Target, an SMI1/KNR4 family protein from Listeria: MMKLSNPNGKVSEEDIQKFESINEFVLPQVYRAFLKDTNGGETEPSTFFISENEGASVLNSFFGLGDIYENLQDFIEIYDERLPDGFIPIGSDPGGNAICVSVNKDNSDNIYFWDHEEETENPNEMSNVFFLANDIEEFINNFYED

Starting antibody Fv: VH: DVQLQESGPSLVKPSQTLSLTCSVTGDSITIGYWSWIRKFPGNRLEYMGYVSYRGSTLYNPSLKSRISITRDTSKNQYYLDLNSVTTEDTATYYCANLDRYYWGQGTLVTVSA VL: DIVLTQSPATLSVTPGNSVSLSCRASQSVKYDLHWYQQKSHESPRLLIKYGFLSVSGIPSRFRGRGRGTRFRLSINSVETEDFGMYFCQQQHNKVLTFGGGTKLEIK

The predicted pose of the binder on its target:
């Protein structure tokens, strides 16, 4: 059974709309609902599979909205111009890698792993990017105990 | 509360192997990245390498031929072996999990004839 | 290797005054630069990660700024417990490196 813990408090629809307006995107439907319901946090279990070559990792936490320690806006700035176009960093692992959601039309709500250790000069080549799930609910449901 | 504690000899002779243990309590070494860092006389810090939660390693290239970082998950411990030491390896050695901000207290290792 | 150059090597200050510490990287590390404090006989303590993100529980008088090759750590209204060594550290590539440090001491 998946457990989510959230120390960040709830966010309003207005908070999300402000975030979208500032960053000039529209959050995809499943992730938007997750953010409103949970507003970031930690999971138990937290281990997730990436691929045969990349192996598996553990979720550090999902980022949330607000004036909080690990917030979405700060990590958007930290990863600015490093992620593929339309990828929003929504969580991290212990190695400084990012979990991302796509706001792009073709892969909306899809969840990806961004491998910091294999970063290249052109992020849109996506050579260090690995598909994780069709949406965040599927991603979390695939977590397991290692 | 998470605690990291270095242990091992404080004096090692040149050409021997420096071997240290990091004992971890309050968290599992099967989560995250577990590092060794050293501080030389004169306050210079050097990142030595890590062993990950899956057992993979990364070593500073300057140490690559001499360093080994291993672990024993049943004891919740990880280890540093540094071969063929010289007096230039005299330093305070720290174990750490940098992503979760855990550091040991450090242990001074002197390499001297 | 990415070389981190910290300046000044030593900074003498009267408590209550504010200071700024510099770290320059030999090539861009984007935001992948972290600041540590180390007091005598203590382990290093992370203050700022990713150039500007304050770690939970760190006093607000510590602020980080910068990206790319030029980074600064500011300490507003220095307190007596702030004296010690300050290091920058990059995590941009697999070969992590530290700066040479700035010693903050009482004037």
């Amino acid at each position: 059974m998946m457990k989510l813990s959230n120390p960040n408090g709830k966010v309003s629809e207005e908070d999300i709309q402000k975030f979208e307006s500032i960053n000039e995107f529209v959050l995809p439907q499943v992730y938007r609902a997750f953010l409103k319901d949970t507003n970031g946090g930690e999971t138990e279990p937290s281990t997730f599979f990436i691929s045969e070559n990349e192996g598996a990792s553990v979720l550090n936490s999902f980022f949330g909205l607000g004036d909080i320690y690990e917030n979405l806006q700060d990590f958007i700035e930290i990863y600015d111009e490093r992620l593929p176009d339309g990828f929003i960093p929504i969580g991290s692992d212990p190695g400084g890698n990012a979990i991302c959601v796509s706001v792009n039309k073709d892969n909306s709500d899809n969840i990806y792993f961004w491998d910091h250790e294999e970063e290249t000069e052109n992020p849109n080549e996506m050579s260090n990017v690995f598909f994780l799930a069709n949406d965040i609910e599927e991603f979390i449901n695939n977590f397991y105990e290692d | 509360d998470v605690q990291l504690q270095e242990s091992g000899p404080s004096l090692v002779k040149p050409s021997q192997t420096l071997s240290l243990t990091c004992s971890v309590t309050g968290d599992s070494i099967t989560i995250g990245y577990w590092s060794w860092i050293r501080k030389f006389p004169g306050n210079r810090l050097e990142y030595m390498g890590y062993v990950s939660y899956r057992g993979s390693t990364l070593y500073n290239p300057s140490l690559k031929s001499r360093i080994s970082i291993t672990r024993d998950t049943s004891k919740n411990q990880y280890y540093l072996d540094l071969n063929s030491v010289t007096t230039e390896d005299t330093a305070t050695y720290y174990c750490a999990n940098l992503d979760r901000y855990y550091w040991g207290q450090g242990t001074l290792v002197t390499v001297s004839a | 290797d990415i070389v981190l150059t910290q300046s000044p090597a030593t900074l003498s200050v009267t408590p209550g005054n504010s200071v700024s510490l510099s770290c320059r990287a030999s090539q861009s590390v984007k935001y992948d630069l972290h600041w540590y404090q180390q007091k005598s006989h203590e382990s290093p303590r992370l203050l700022i990660k990713y150039g500007f993100l304050s770690v939970s529980g760190i006093p607000s008088r510590f602020r980080g700024r910068g990206r790319g090759t030029r980074f600064r750590l500011s300490i507003n209204s220095v307190e007596t417990e702030d004296f010690g060594m300050y290091f920058c550290q990059q995590q941009h590539n697999k070969v992590l490196t530290f700066g040479g440090g700035t010693k903050l001491e009482i004037k």

The site comprised a helical stretch of the target (D74 to Y79) and nearby strands and loops, many of them rich in acidic residues. Initially, the heavy chain lay against target A56 to V58, P94 and G95. The light chain covered the helix and reached target Y69, E70, R82, H116 and E118. Residues are numbered sequentially along each chain. All structures and outcomes here were predicted by computation, and none was tested experimentally.

## Trial 1: heavy-chain 99 and light-chain 52, 55, 91

With heavy-chain D99H and light-chain F52R, V55E and Q91N, the complex was predicted to be about as tight as with the starting design, which remained the current lead. H99 gained a hydrogen bond to the target G95 backbone, and E55 one to target Y69. R52 exchanged packing on target D74 and I78 for salt bridges with D74 and E77, while N91 kept the backbone hydrogen bond to target H116. The lost packing may have offset the polar gains.

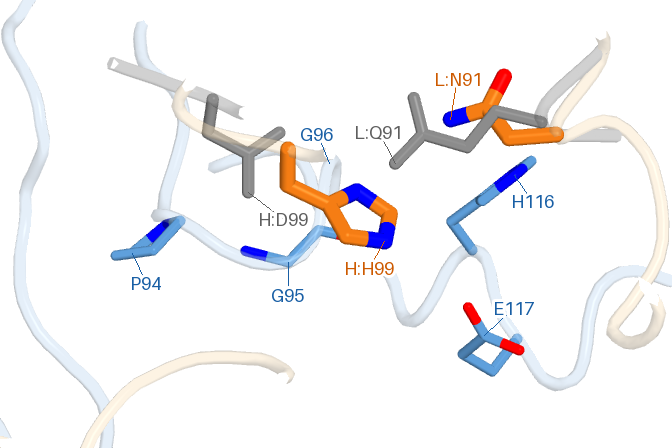
Heavy-chain D99H and light-chain Q91N near target P94, G95 and H116, with old side chains gray, new ones orange and target residues blue. Only one of the repeated predictions is pictured each time, with dashes for its possible hydrogen bonds; a bond that most other predictions lack is treated as absent in the text.

## Trial 2: heavy-chain 99 and light-chain 30

Heavy-chain D99N with light-chain K30Y was expected to raise affinity, and this variant became the current lead. N99 extended its packing from target P94 to G95. Y30 still packed on target R82, without lysine's like charge. Relief of that repulsion plausibly helped, although neither swap was tried alone.

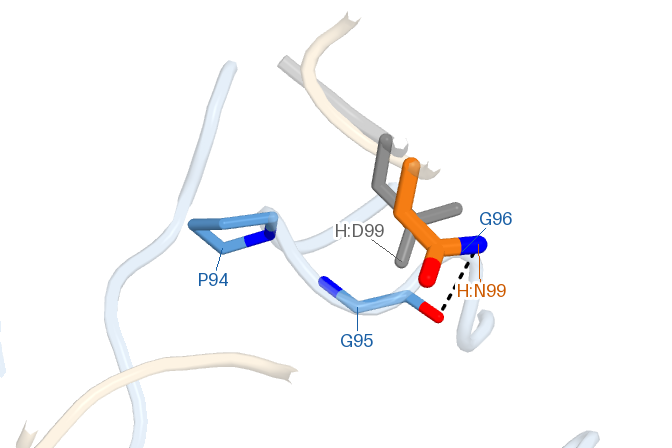
Heavy-chain D99N near target P94, G95 and G96, with the old binder laid onto the new pose.

## Trial 3: heavy-chain 50 and light-chain 31, 50, 55

Heavy-chain Y50K with light-chain Y31W, Y50K and V55T sent predicted binding far below that of the current lead. Light-chain Y31 and Y50 had both packed on the target helix, whereas the other two positions had only grazed the target. No reliable pose emerged, so new contacts could not explain the loss.

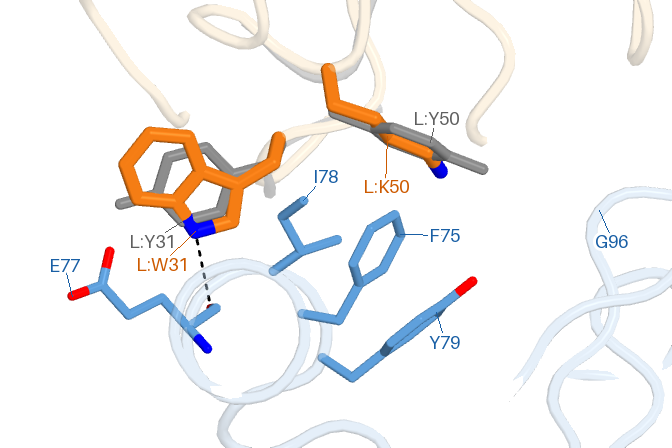
Light-chain Y50K and Y31W near target F75, E77 and I78.

## Trial 4: heavy-chain 33 and light-chain 31

Owing to heavy-chain Y33L and light-chain Y31S, the modelled complex weakened. L33 lost the tyrosine's packing on target G95 and E117. S31 still touched target I78 but neither packed on nor hydrogen-bonded to E77. Both smaller side chains apparently lacked reach, and new bonds from light-chain R67 to the target backbone did not compensate.

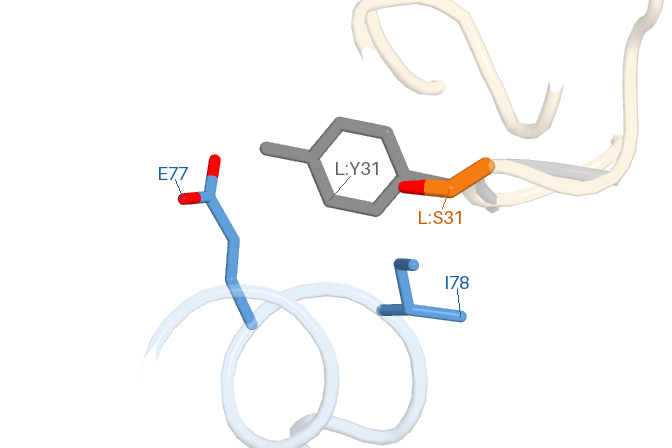
Light-chain Y31S beside target E77 and I78.

## Trial 5: light-chain 53 and 56

Once light-chain L53F and S56R were introduced, the Fv became a weaker predicted binder. F53 gained packing on target Y69 but lost I78, and R56 added packing and a backbone hydrogen bond with Y69. Elsewhere, light-chain Q91 lost its bond to target H116, while other polar contacts formed. These mixed changes did not clearly explain the decline.

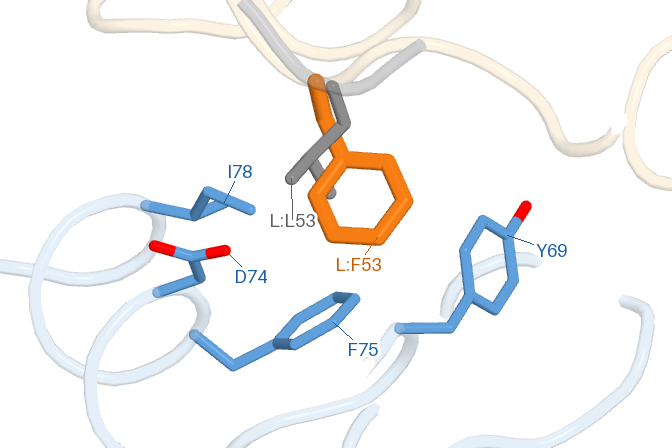
Light-chain L53F among target Y69, D74, F75 and I78.

## Trial 6: heavy-chain 54 and light-chain 94

After heavy-chain R54E and light-chain K94T, the binder showed a loss in computed affinity relative to the current lead. R54 had formed a salt bridge with target E54, and K94 with target E118. Their replacements made only marginal contact, suggesting that these acidic loops favor positive partners.

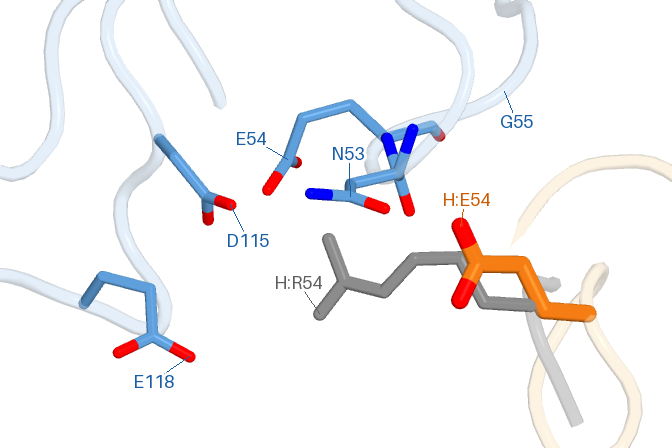
Heavy-chain R54E near target N53, E54 and G55.

## Trial 7: light-chain 30 and 50

The light-chain Y30M and Y50K variant was predicted to bind about as tightly as the current lead, which was retained. The pose changed, with M30 lying on target G95 and G96 instead of R82. K50 preserved packing on target F75 and I78 and added a salt bridge with D74 and contacts with Y69. Lysine's long aliphatic stem could apparently stand in for the ring, at least in this pose.

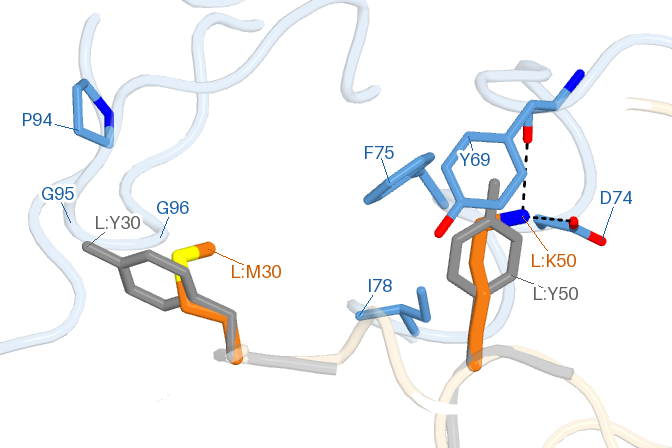
Light-chain Y50K and Y30M near target D74, F75, I78 and G95, with the old binder laid onto the new pose.

## Trial 8: heavy-chain 31, 53 and light-chain 55, 91

Heavy-chain I31Y and Y53N with light-chain V55E and Q91N were expected to raise affinity, and all were carried forward. Where isoleucine had touched target V58 and P94, Y31 spread across T47 and A56 to V58 and hydrogen-bonded to D146. Heavy-chain position 53 remained peripheral. E55 bonded to target Y69, and N91 kept the H116 bond. The light-chain pair had also appeared in trial 1 without a net gain, making the broader ring a plausible but unproven contributor.

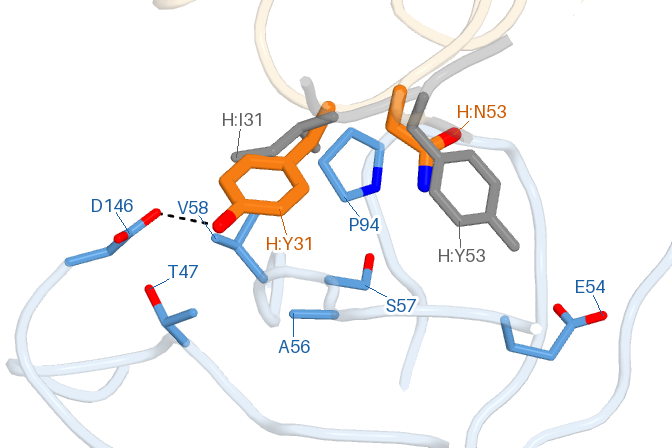
Heavy-chain I31Y and Y53N near target T47, A56, S57, V58 and D146.

## Trial 9: heavy-chain 31 and light-chain 54

Heavy-chain Y31L with light-chain S54R took predicted binding down from the current lead. L31 kept only the packing on target V58, while light-chain position 54 scarcely met target Y69 before or after. Loss of the ring and its hydroxyl was the likelier cause.

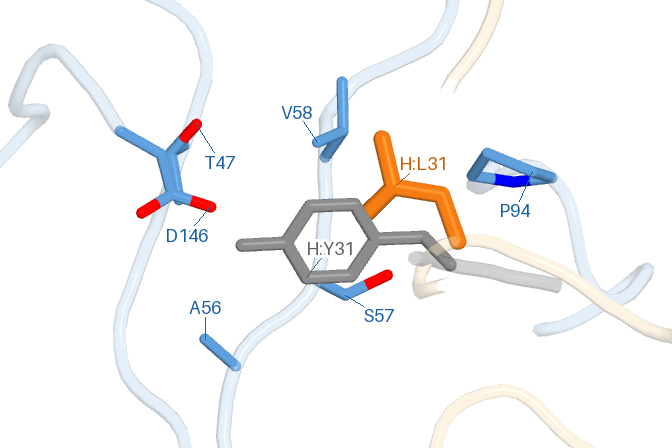
Heavy-chain Y31L near target A56, S57, V58 and D146.

## Trial 10: light-chain 96

Owing to light-chain L96Y, the modelled complex strengthened, and this variant became the current lead. Leucine had made no stable target contact, whereas tyrosine packed on target E117 and hydrogen-bonded to it. The longer, hydroxyl-tipped side chain apparently outweighed the loss of the bond between light-chain N91 and target H116.

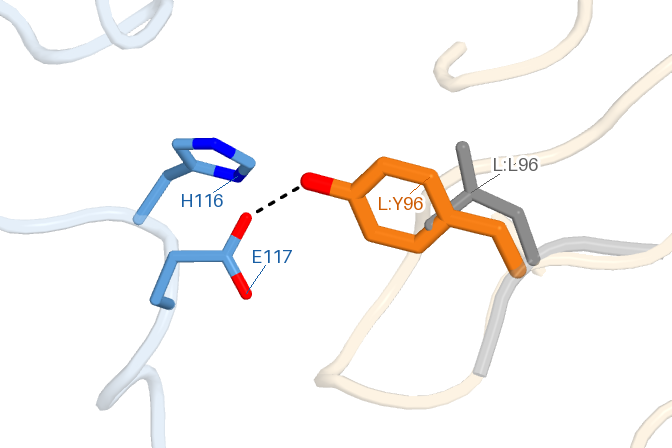
Light-chain L96Y beside target H116 and E117.

## Trial 11: light-chain 49 and 96

Once light-chain K49I and Y96N were introduced, the Fv became a weaker predicted binder. At framework position 49, isoleucine could not reproduce lysine's hydrogen bond to target Y69 or its salt bridge with E70. N96 lost contact with target E117, probably being too short. Light-chain N91 regained its H116 bond, without making up the difference.

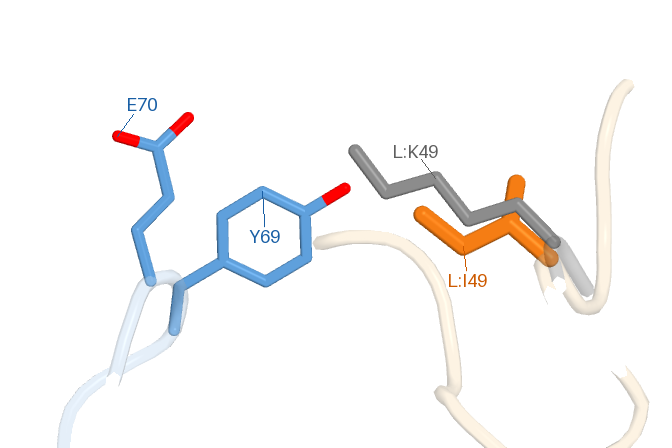
Light-chain K49I beside target Y69 and E70.

## Trial 12: heavy-chain 32 and 54

After heavy-chain G32I and R54F, computed affinity fell far below that of the current lead. I32 packed on target P94, and F54 on target E54 to A56, but the E54 salt bridge disappeared. Heavy-chain Y31 also lost packing on target A56 and S57, as did light-chain Y96 on E117. Bulk in place of glycine may have displaced the loop, compounding the loss of charge.

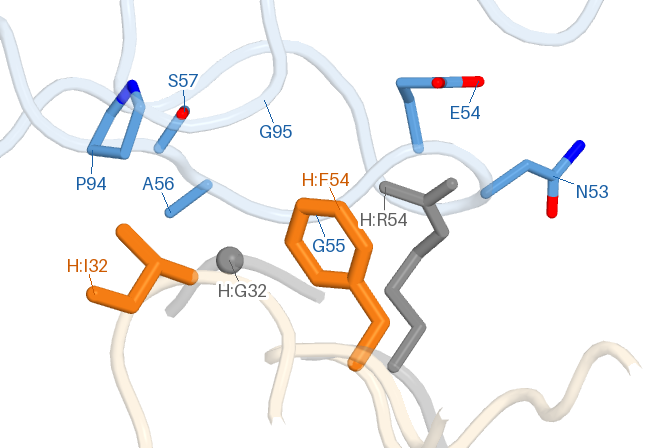
Heavy-chain R54F and G32I near target E54, A56, P94 and G95.

## Trial 13: light-chain 31

The light-chain Y31D variant was predicted to bind far less tightly than the current lead. Aspartate still touched target I78 but replaced the hydrogen bond and packing on E77 with a nearby like charge. Heavy-chain Y33 and light-chain Y96 also lost packing on target E117. Repulsion and the missing ring probably both contributed.

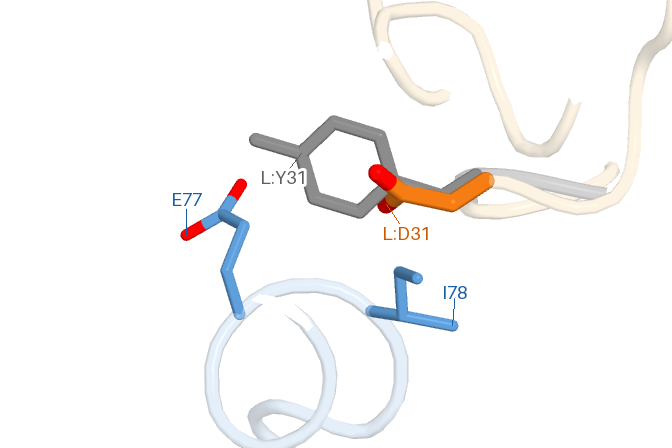
Light-chain Y31D beside target E77 and I78.

## Trial 14: heavy-chain 31, 33, 99 and light-chain 93

Heavy-chain Y31M, Y33N and N99R with light-chain N93Y were expected to lower affinity. M31 lost target A56, N33 traded packing on target G95 and E117 for a hydrogen bond to E117, and Y93 found no lasting contact. R99 added a bond to the target G95 backbone, packing on H116 and a salt bridge with E117, from which light-chain Y96 lost its packing. The polar gains seemingly did not repay the lost aromatic contacts.

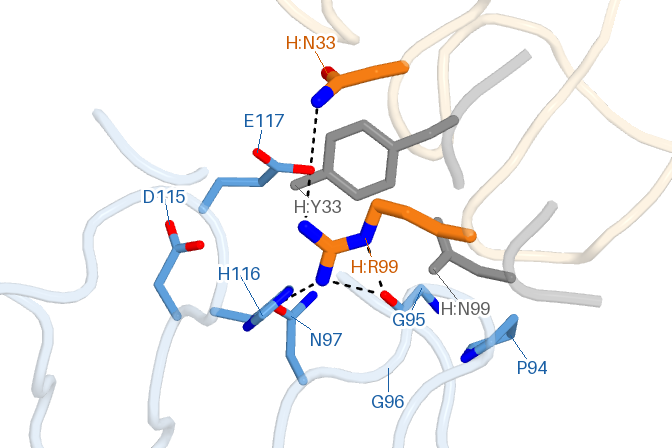
Heavy-chain N99R and Y33N near target G95, H116 and E117.

## The resulting design

The best design came from trial 10 and combined heavy-chain I31Y, Y53N and D99N with light-chain K30Y, V55E, Q91N and L96Y. It was predicted to bind far more tightly than the start, with a confidently modelled interface.

Final sequence: VH: DVQLQESGPSLVKPSQTLSLTCSVTGDSITYGYWSWIRKFPGNRLEYMGYVSNRGSTLYNPSLKSRISITRDTSKNQYYLDLNSVTTEDTATYYCANLNRYYWGQGTLVTVSA VL: DIVLTQSPATLSVTPGNSVSLSCRASQSVYYDLHWYQQKSHESPRLLIKYGFLSESGIPSRFRGRGRGTRFRLSINSVETEDFGMYFCQQNHNKVYTFGGGTKLEIK

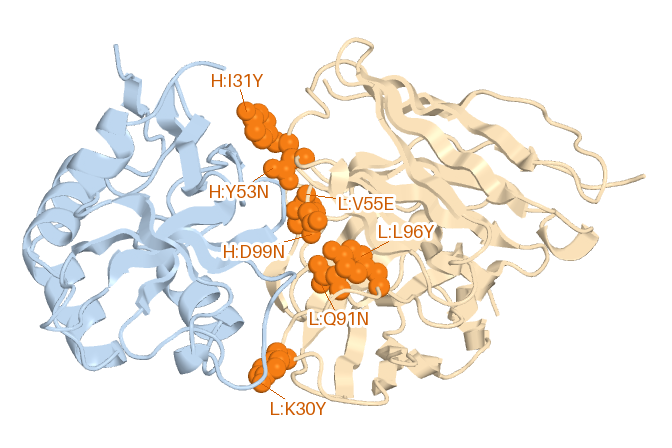
The final complex, with the target pale blue, the binder pale orange and side chains that differ from the start as orange spheres.

The predictions favored tyrosines that combine packing with hydrogen bonding, most clearly light-chain Y31 at target E77 and I78 and light-chain Y96 at target E117, the only positions varied alone. Combined swaps also supported heavy-chain Y31 on target A56 to V58 and heavy-chain Y33 on G95 and E117. Light-chain Y50, F52 and L53 supplied nonpolar cover for the helix around target F75 and I78.

Around this packing, the models favored positive side chains facing acids: heavy-chain R54 at target E54, light-chain K49 at E70 and light-chain K94 at E118. Beside target R82, they favored neutral light-chain Y30, with light-chain D32 supplying the opposite charge. They argued against placing acids opposite target E54 or E77, shrinking the heavy-chain 31 and 33 or light-chain 31 and 96 tyrosines, and possibly adding bulk at heavy-chain G32. Extra polar contacts did not reliably improve predicted binding when existing packing was given up.